# Mutating a minibinder against a DUF4304 domain-containing protein

The target is a DUF4304 domain-containing protein from Comamonadaceae.

Target sequence: MSAISQRIDAIVRQALAQPLKEQGFERQGRSFRRAEGGGRIAVLQVQGNKWNYGDSGRFTVNLGIWQPMPGQPLLQRPKEYECQTRQRIGFLLPEYRQDHWWQLDAHTDDAAMAQALRQAVLEHGLPWFEAQRPPAVTPLAEGWLTRLRRWLQQRMRRGQRGD

Starting binder: GLTLTELFIIFRRLYRRRFYRRWRLAGADPSSPLARATFENRAKAKFQNMVGESDSSAELLAAILEDAADADDDDANLAQ

In silico complex, binder last:
């Protein structure tokens, strides 16, 4: 067992447990899942070292959306790598725009690290999940039929009679 | 040590048995093109994550072997 692994677990809990619970996620270790409707599941996974040869380590955040698909097994708690849509958070962060890992060592301020993780997830991770939601039924399709019906009715009334 | 290609071959072999076992237990057709496509995508995604976790080929090999030993109760995660 690794002290750095326990330290990462504590940072994840401090940073994310309450804010993500408030957003409807359920936590399982370093993974957070939220039902999205229609059987879709949002998955946020903090990925880090499992063992260690010293007092240093690192972690990142993987985002995913799992959805039911014909011919594929239904999953109750999909893992991030089982999701059909996947995104590593570093590509969403304006200061990096590439894969990004938070580094820990003996001198790291864990509270500051937890704050940085929370900010990244709340400001960039959560909006990514919202952006993956399917659009509502297109109002144009429904509105187009309504407008067509109205136009036809007006044409019929004007062209037919003045009774 | 071992190259990334060699490590992927080792991982893929170990993961393949677990993947198809679960696929069959869930009642899905293991011979379908969908099963193979899903396996390839998940194997690649999972291996890429393990590479990102590892600072050396020795750590990556250890992760691969630990993952194979943890092949357990993912069956409990399948929806009934």
């Amino acid at each position: 067992m690794s002290a750095i692994s326990q330290r990462i677990d504590a940072i994840v809990r401090q940073a994310l447990a309450q804010p993500l619970k408030e957003q409807g996620f359920e936590r399982q270790g370093r993974s957070f899942r939220r039902a999205e409707g229609g059987g879709r599941i949002a998955v946020l996974q903090v990925q880090g070292n499992k063992w260690n040869y010293g007092d240093s380590g690192r972690f990142t955040v993987n985002l995913g959306i799992w959805q039911p698909m014909p011919g594929q097994p239904l999953l109750q708690r999909p893992k991030e790598y089982e999701c059909q849509t996947r995104q590593r958070i570093g590509f969403l962060l304006p200061e990096y725009r590439q894969d990004h890992w938070w580094q820990l060592d003996a001198h790291t301020d864990d509270a500051a690290m937890a704050q940085a993780l929370r900010q990244a997830v709340l400001e960039h991770g959560l909006p990514w999940f919202e952006a993956q939601r399917p659009p509502a039924v297109t109002p144009l399709a429904e509105g187009w039929l309504t407008r067509l019906r109205r136009w036809l009715q007006q044409r019929m009334r004007r062209g037919q009679r003045g009774d | 040590g071992l190259t990334l290609t060699e490590l992927f071959i080792i991982f893929r072999r170990l993961y393949r048995r677990r993947f198809y076992r679960r696929w069959r237990l869930a009642g899905a057709d293991p011979s379908s093109p969908l099963a193979r496509a899903t396996f390839e995508n998940r194997a690649k995604a999972k291996f890429q994550n393990m590479v990102g976790e590892s600072d050396s080929s020795a750590e990556l090999l250890a992760a691969i072997l630990e993952d194979a030993a943890d092949a357990d109760d993912d069956d409990a995660n399948l929806a009934q």

All structures and binding effects described here are computed predictions, and none has been measured.

## W23T

What happens when threonine replaces Trp23 in the binder's first helix? W23T brings a large predicted loss against the starting design, our first baseline. The tryptophan rests on target Gln72 and Pro73, and the mutant cannot be placed reliably. Threonine is probably too small to cover that loop.

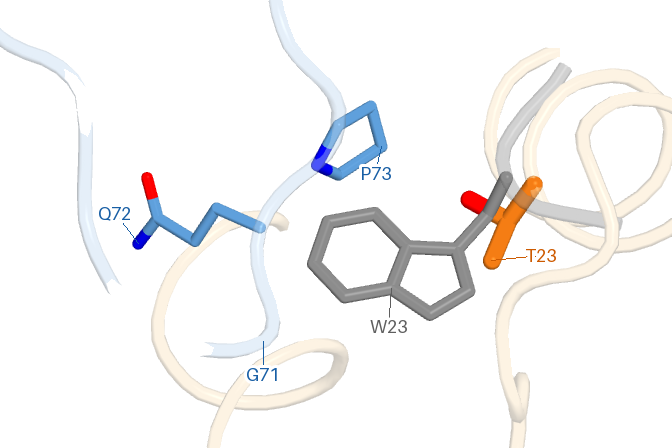
W23T overlaid on the baseline pose, with the old side chain gray, the new one orange and target Gly71, Gln72 and Pro73 blue. Dashes in these pictures mark polar contacts in a single prediction; a bond that most other predictions lack is treated as absent in the text.

## L78W

How does tryptophan fare at position 78, in the binder's tail? L78W is predicted to be very harmful. Leucine only grazes target Leu74, Leu75 and Gln76, and the mutant has no dependable pose. The bulky ring may disturb the neighboring backbone hydrogen bonds.

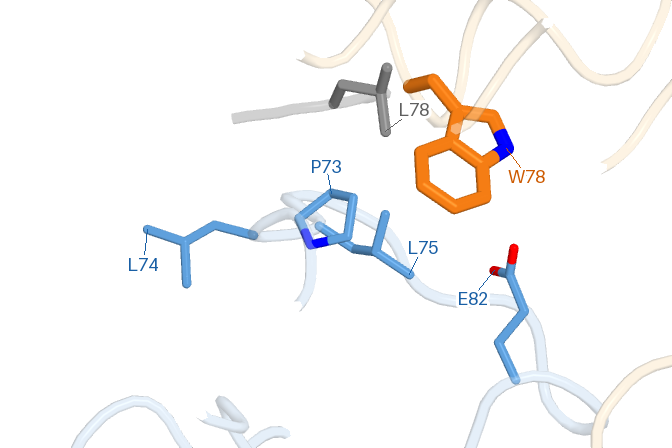
L78W beside target Pro73, Leu74, Leu75 and Glu82.

## E53D

Does length matter at binder Glu53, in the second helix? The predicted effect of E53D is strongly negative. Glutamate lies against target Gln47, whereas the mutant's placement is uncertain. Aspartate keeps the charge with one carbon fewer, suggesting that reach matters.

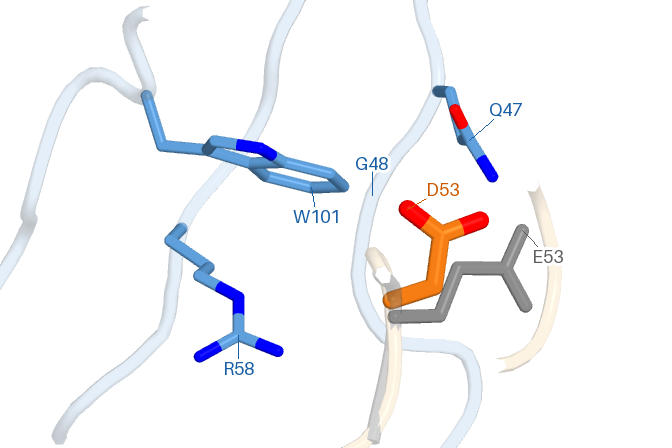
E53D overlaid on the baseline pose, near target Gln47, Gly48, Arg58 and Trp101.

## N49Q

What if binder Asn49, one turn earlier, grows by a carbon? N49Q is predicted to weaken binding. Asparagine hydrogen-bonds to target Glu80 and touches target Gln47, to which its backbone also bonds. No trustworthy pose emerges for the mutant, so the cause is unclear.

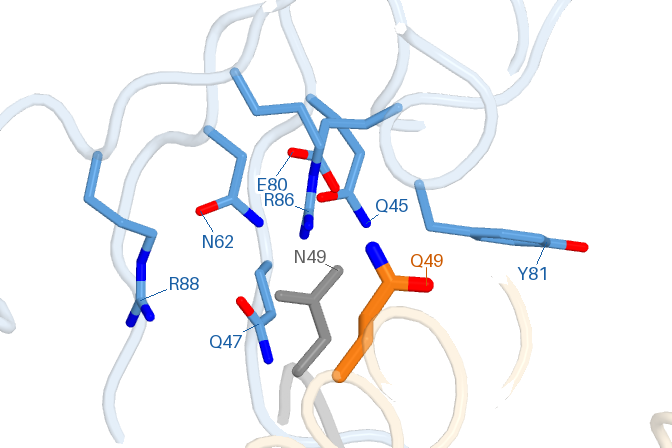
N49Q among target Gln45, Gln47, Glu80 and Tyr81.

## K46V

Can valine stand in for Lys46 in the binder's second helix? K46V gives a large predicted loss. Lysine lies against target Tyr81, and the mutant finds no convincing pose. Short, branched valine may cover the ring less well, and it generally suits helices less.

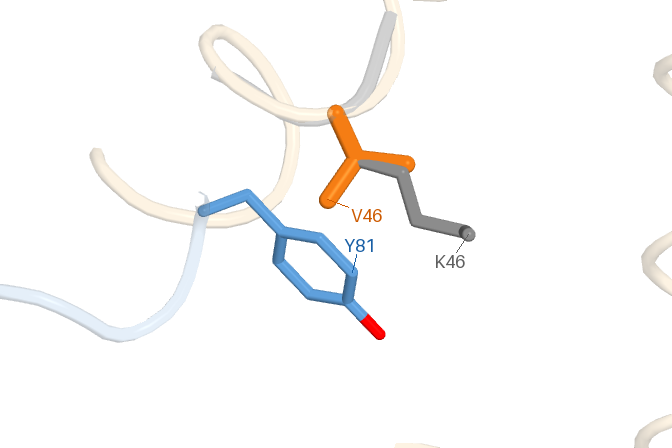
K46V overlaid on the baseline pose beside target Tyr81.

## L34R

What does a charge do at binder Leu34, early in the second helix? L34R is predicted to weaken binding sharply. Leucine nestles against target Gly71 and Gln72; with arginine, the bound arrangement is uncertain. This spot seems to prefer a compact, nonpolar side chain.

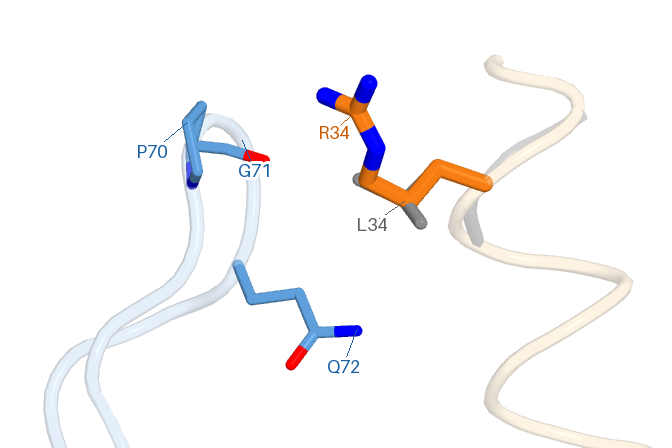
L34R overlaid on the baseline pose, near target Pro70, Gly71 and Gln72.

## R42Q

What follows when Arg42, in the binder's second helix, becomes glutamine? R42Q brings a large predicted gain and becomes the baseline. Arginine forms a salt bridge with target Glu82. Glutamine still touches that residue, while binder Arg22 takes over the bridge. Arg22 may be the better-placed partner, so an existing salt bridge need not be the best available.

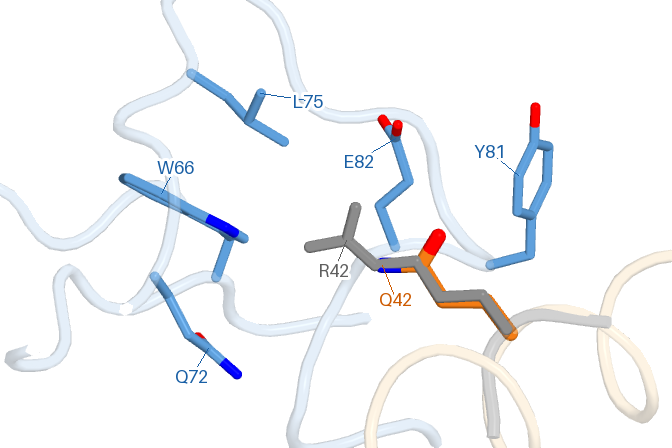
R42Q with target Gln72, Leu75, Tyr81 and Glu82.

## A79V

How does valine compare with Ala79 in the binder's tail? A79V is predicted to be helpful and is carried forward. Both residues touch target Leu74 and Leu75 and pair with the backbone of Leu74. Valine also reaches target Gln76, which gains a backbone hydrogen bond from binder Leu78. The extra nonpolar bulk probably seats the tail more snugly.

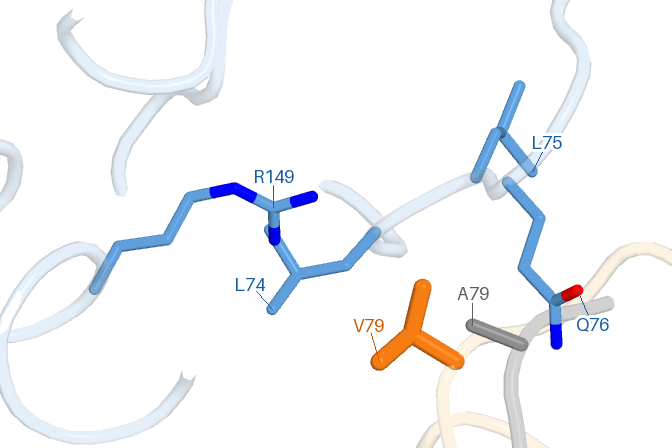
A79V beside target Leu74, Leu75 and Gln76.

## Q42M

Could methionine serve at binder position 42? Q42M has a strongly negative predicted effect, so glutamine stays. Both touch target Glu82, and the contacts do not explain the gap. Since arginine also trails glutamine, a neutral but polar side chain may suit this site best.

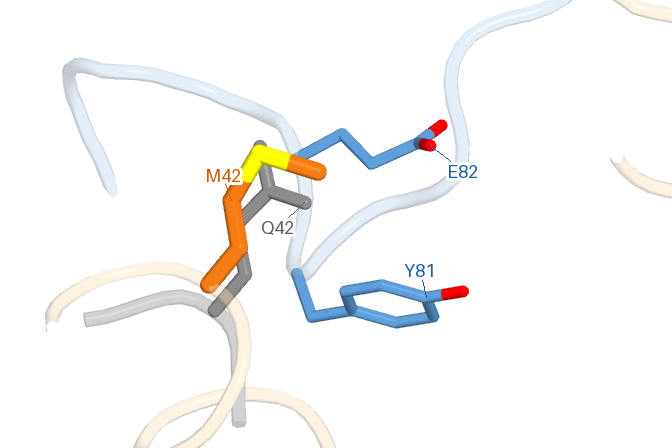
Q42M next to target Tyr81 and Glu82.

## E53K

What if the charge of binder Glu53 is reversed? E53K is predicted to be very harmful. Glutamate leans on target Gln47, while the mutant cannot be positioned with confidence. Together with E53D, this suggests that both length and charge count.

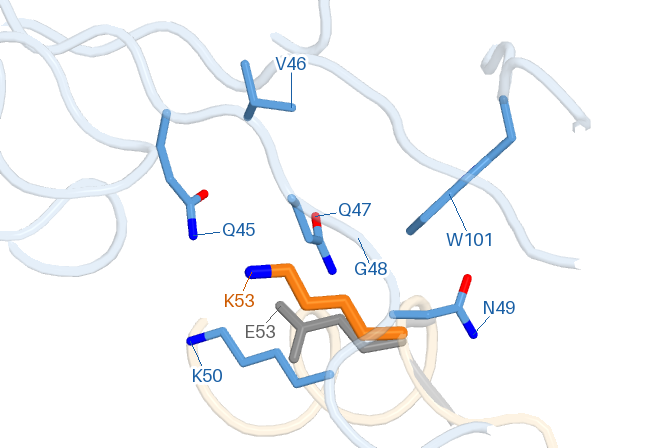
E53K overlaid on the baseline pose, near target Gln47, Gly48, Asn49 and Lys50.

## N77H

How does the binder's tail respond to histidine at position 77? N77H gives a predicted loss. Asn77 pairs backbone to backbone with target Gln76, touches target Arg77 and hydrogen-bonds to its backbone. Histidine keeps no lasting contact, and binder Leu78 loses its bond to Gln76. The ring may not fit the geometry that holds these loops together.

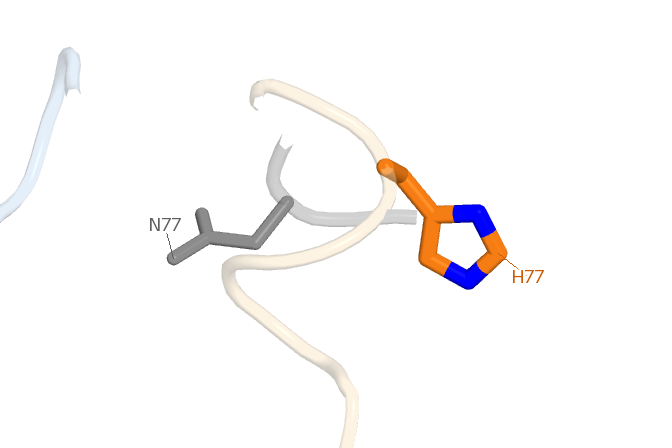
N77H with the old binder overlaid on the new pose and no target residue close enough to draw.

## L34K

What about lysine at binder position 34? The predicted effect of L34K is negative. Leucine's contact with target Gly71 and Gln72 gives way to a faint brush with target Pro70 and Gln72. As with arginine, a long charged chain seems a poor substitute for nonpolar packing.

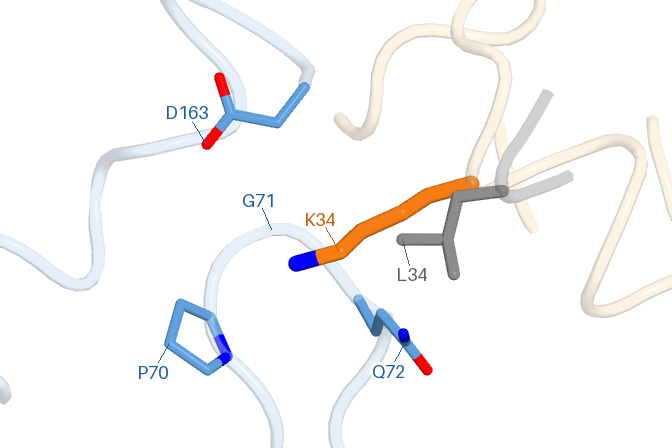
L34K near target Pro70, Gly71 and Gln72.

## G52E

What happens when Gly52, near the end of the binder's second helix, acquires an acidic side chain? G52E is predicted to strengthen binding and joins the baseline. Glycine offers only a backbone hydrogen bond to target Arg58. Glutamate keeps it and engages three more target residues: Arg88 by a salt bridge, Gln47 by a hydrogen bond and Trp101 by packing. These additions apparently outweigh the like charge of nearby target Asp99. Elsewhere, binder Ala76 gains a backbone bond to target Gln76, and binder Thr38 loses its bond to target Gln72.

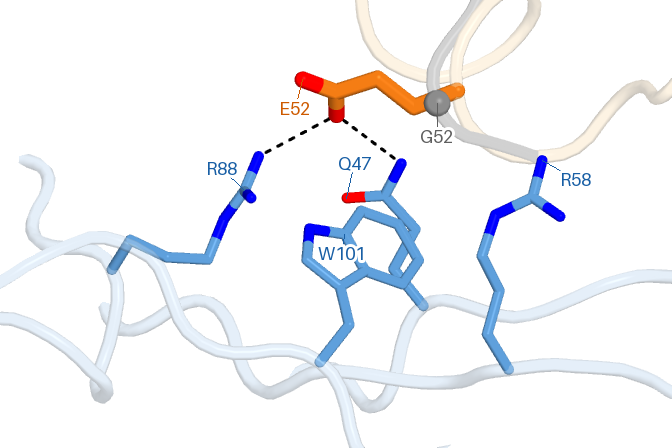
G52E among target Gln47, Arg58, Arg88 and Trp101.

## K46V alongside R42Q, A79V and G52E

How does valine at binder position 46 fare on this baseline? K46V is again predicted to be harmful, though less severely. Valine touches target Tyr81 but cannot make lysine's hydrogen bond to it. Binder Arg22, Gln42 and Ala76 each lose a contact too, which new hydrogen bonds from binder Glu53 and Asn77 apparently do not offset.

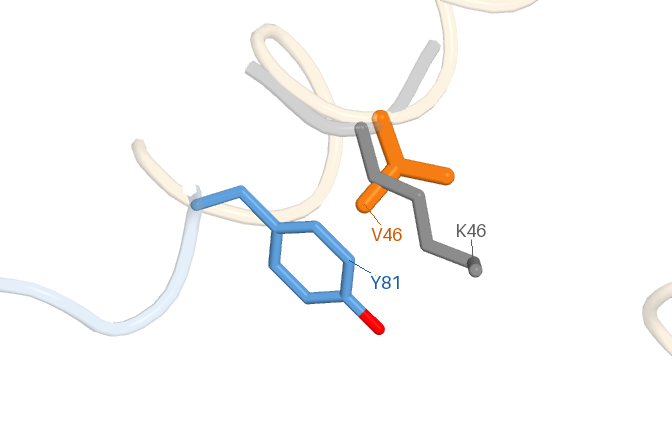
K46V beside target Tyr81.

## K44Y

Does an aromatic ring at position 44 of the binder's second helix change anything? K44Y leaves predicted binding about the same and is not kept. Neither residue makes a consistent contact with the target, which probably explains the indifference.

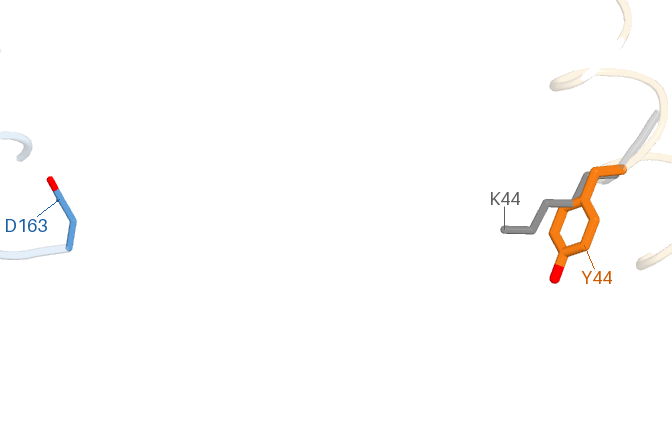
K44Y with target Asp163.

## E52D

Does length matter for the acid at binder position 52? E52D is predicted to be harmless, with no clear gain, so glutamate stays. Aspartate retains the contacts with target Arg58, Arg88 and Trp101. It drops the hydrogen bond to target Gln47, but binder Glu53 picks one up as several other contacts shift. Here, charge seems more important than reach.

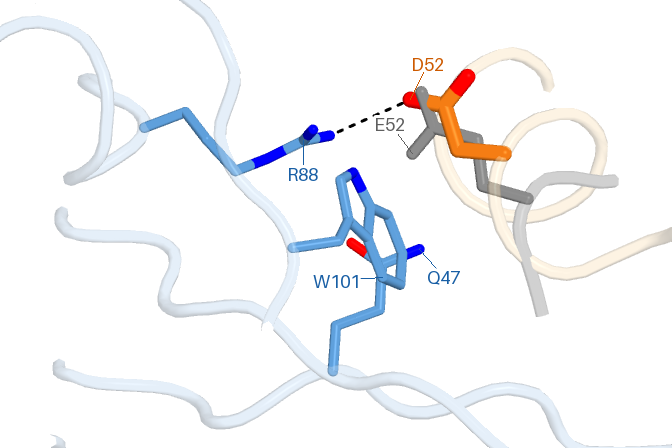
E52D near target Gln47, Arg88 and Trp101.

## N49Q alongside R42Q, A79V and G52E

What does glutamine at binder position 49 do on this baseline? The predicted effect of N49Q is now neutral, and asparagine remains. Glutamine preserves the contacts with target Gln47 and Glu80 and adds a hydrogen bond to target Gln45, while binder Ala62 loses touch with target Trp51. A better-anchored interface may absorb a mutation that the starting design cannot.

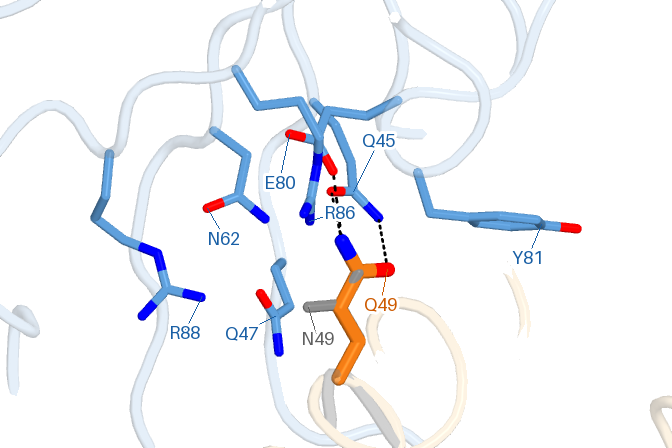
N49Q surrounded by target Gln45, Gln47, Glu80 and Arg88.

## A45W

What if tryptophan replaces Ala45 in the binder's second helix? A45W brings neither a clear predicted gain nor a loss, so alanine stays. Both touch target Tyr81, and tryptophan also reaches target Arg86. There seems to be room for the ring, but added contact need not help.

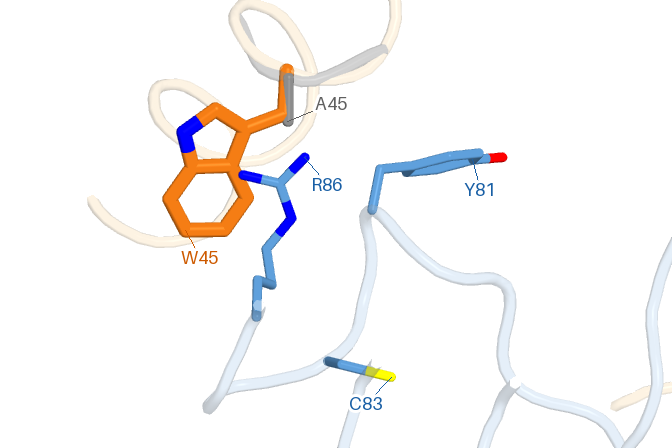
A45W beside target Tyr81, Cys83 and Arg86.

## R42Q, A79V and G52E together

The best design of the series carries these three mutations, with a large predicted gain over the start and a confidently modelled interface.

Final sequence: GLTLTELFIIFRRLYRRRFYRRWRLAGADPSSPLARATFENQAKAKFQNMVEESDSSAELLAAILEDAADADDDDANLVQ

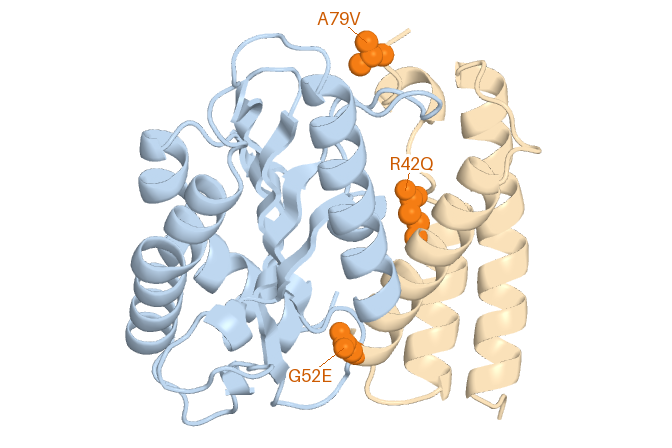
The final complex, with the target pale blue, the binder pale orange and the R42Q, A79V and G52E side chains as orange spheres.

Along the binder's second helix, the predictions favor an acid of either length at 52, facing target Arg88, and glutamate at 53, against target Gln47. They also favor lysine at 46 on target Tyr81 and neutral, polar glutamine at 42, with binder Arg22 pairing with target Glu82. Asparagine is the safer amide at 49, while positions 44 and 45 accept the aromatic residues tried without benefit.

Against the target loop from Gly71 to Arg77, the predictions favor nonpolar packing from binder Trp23, Leu34 and Val79, with binder Asn77 supporting the tail's backbone hydrogen bonds. In the binder, they argue against threonine at 23, a positive charge at 34, arginine or methionine at 42, valine at 46, aspartate or lysine at 53, histidine at 77 and tryptophan at 78.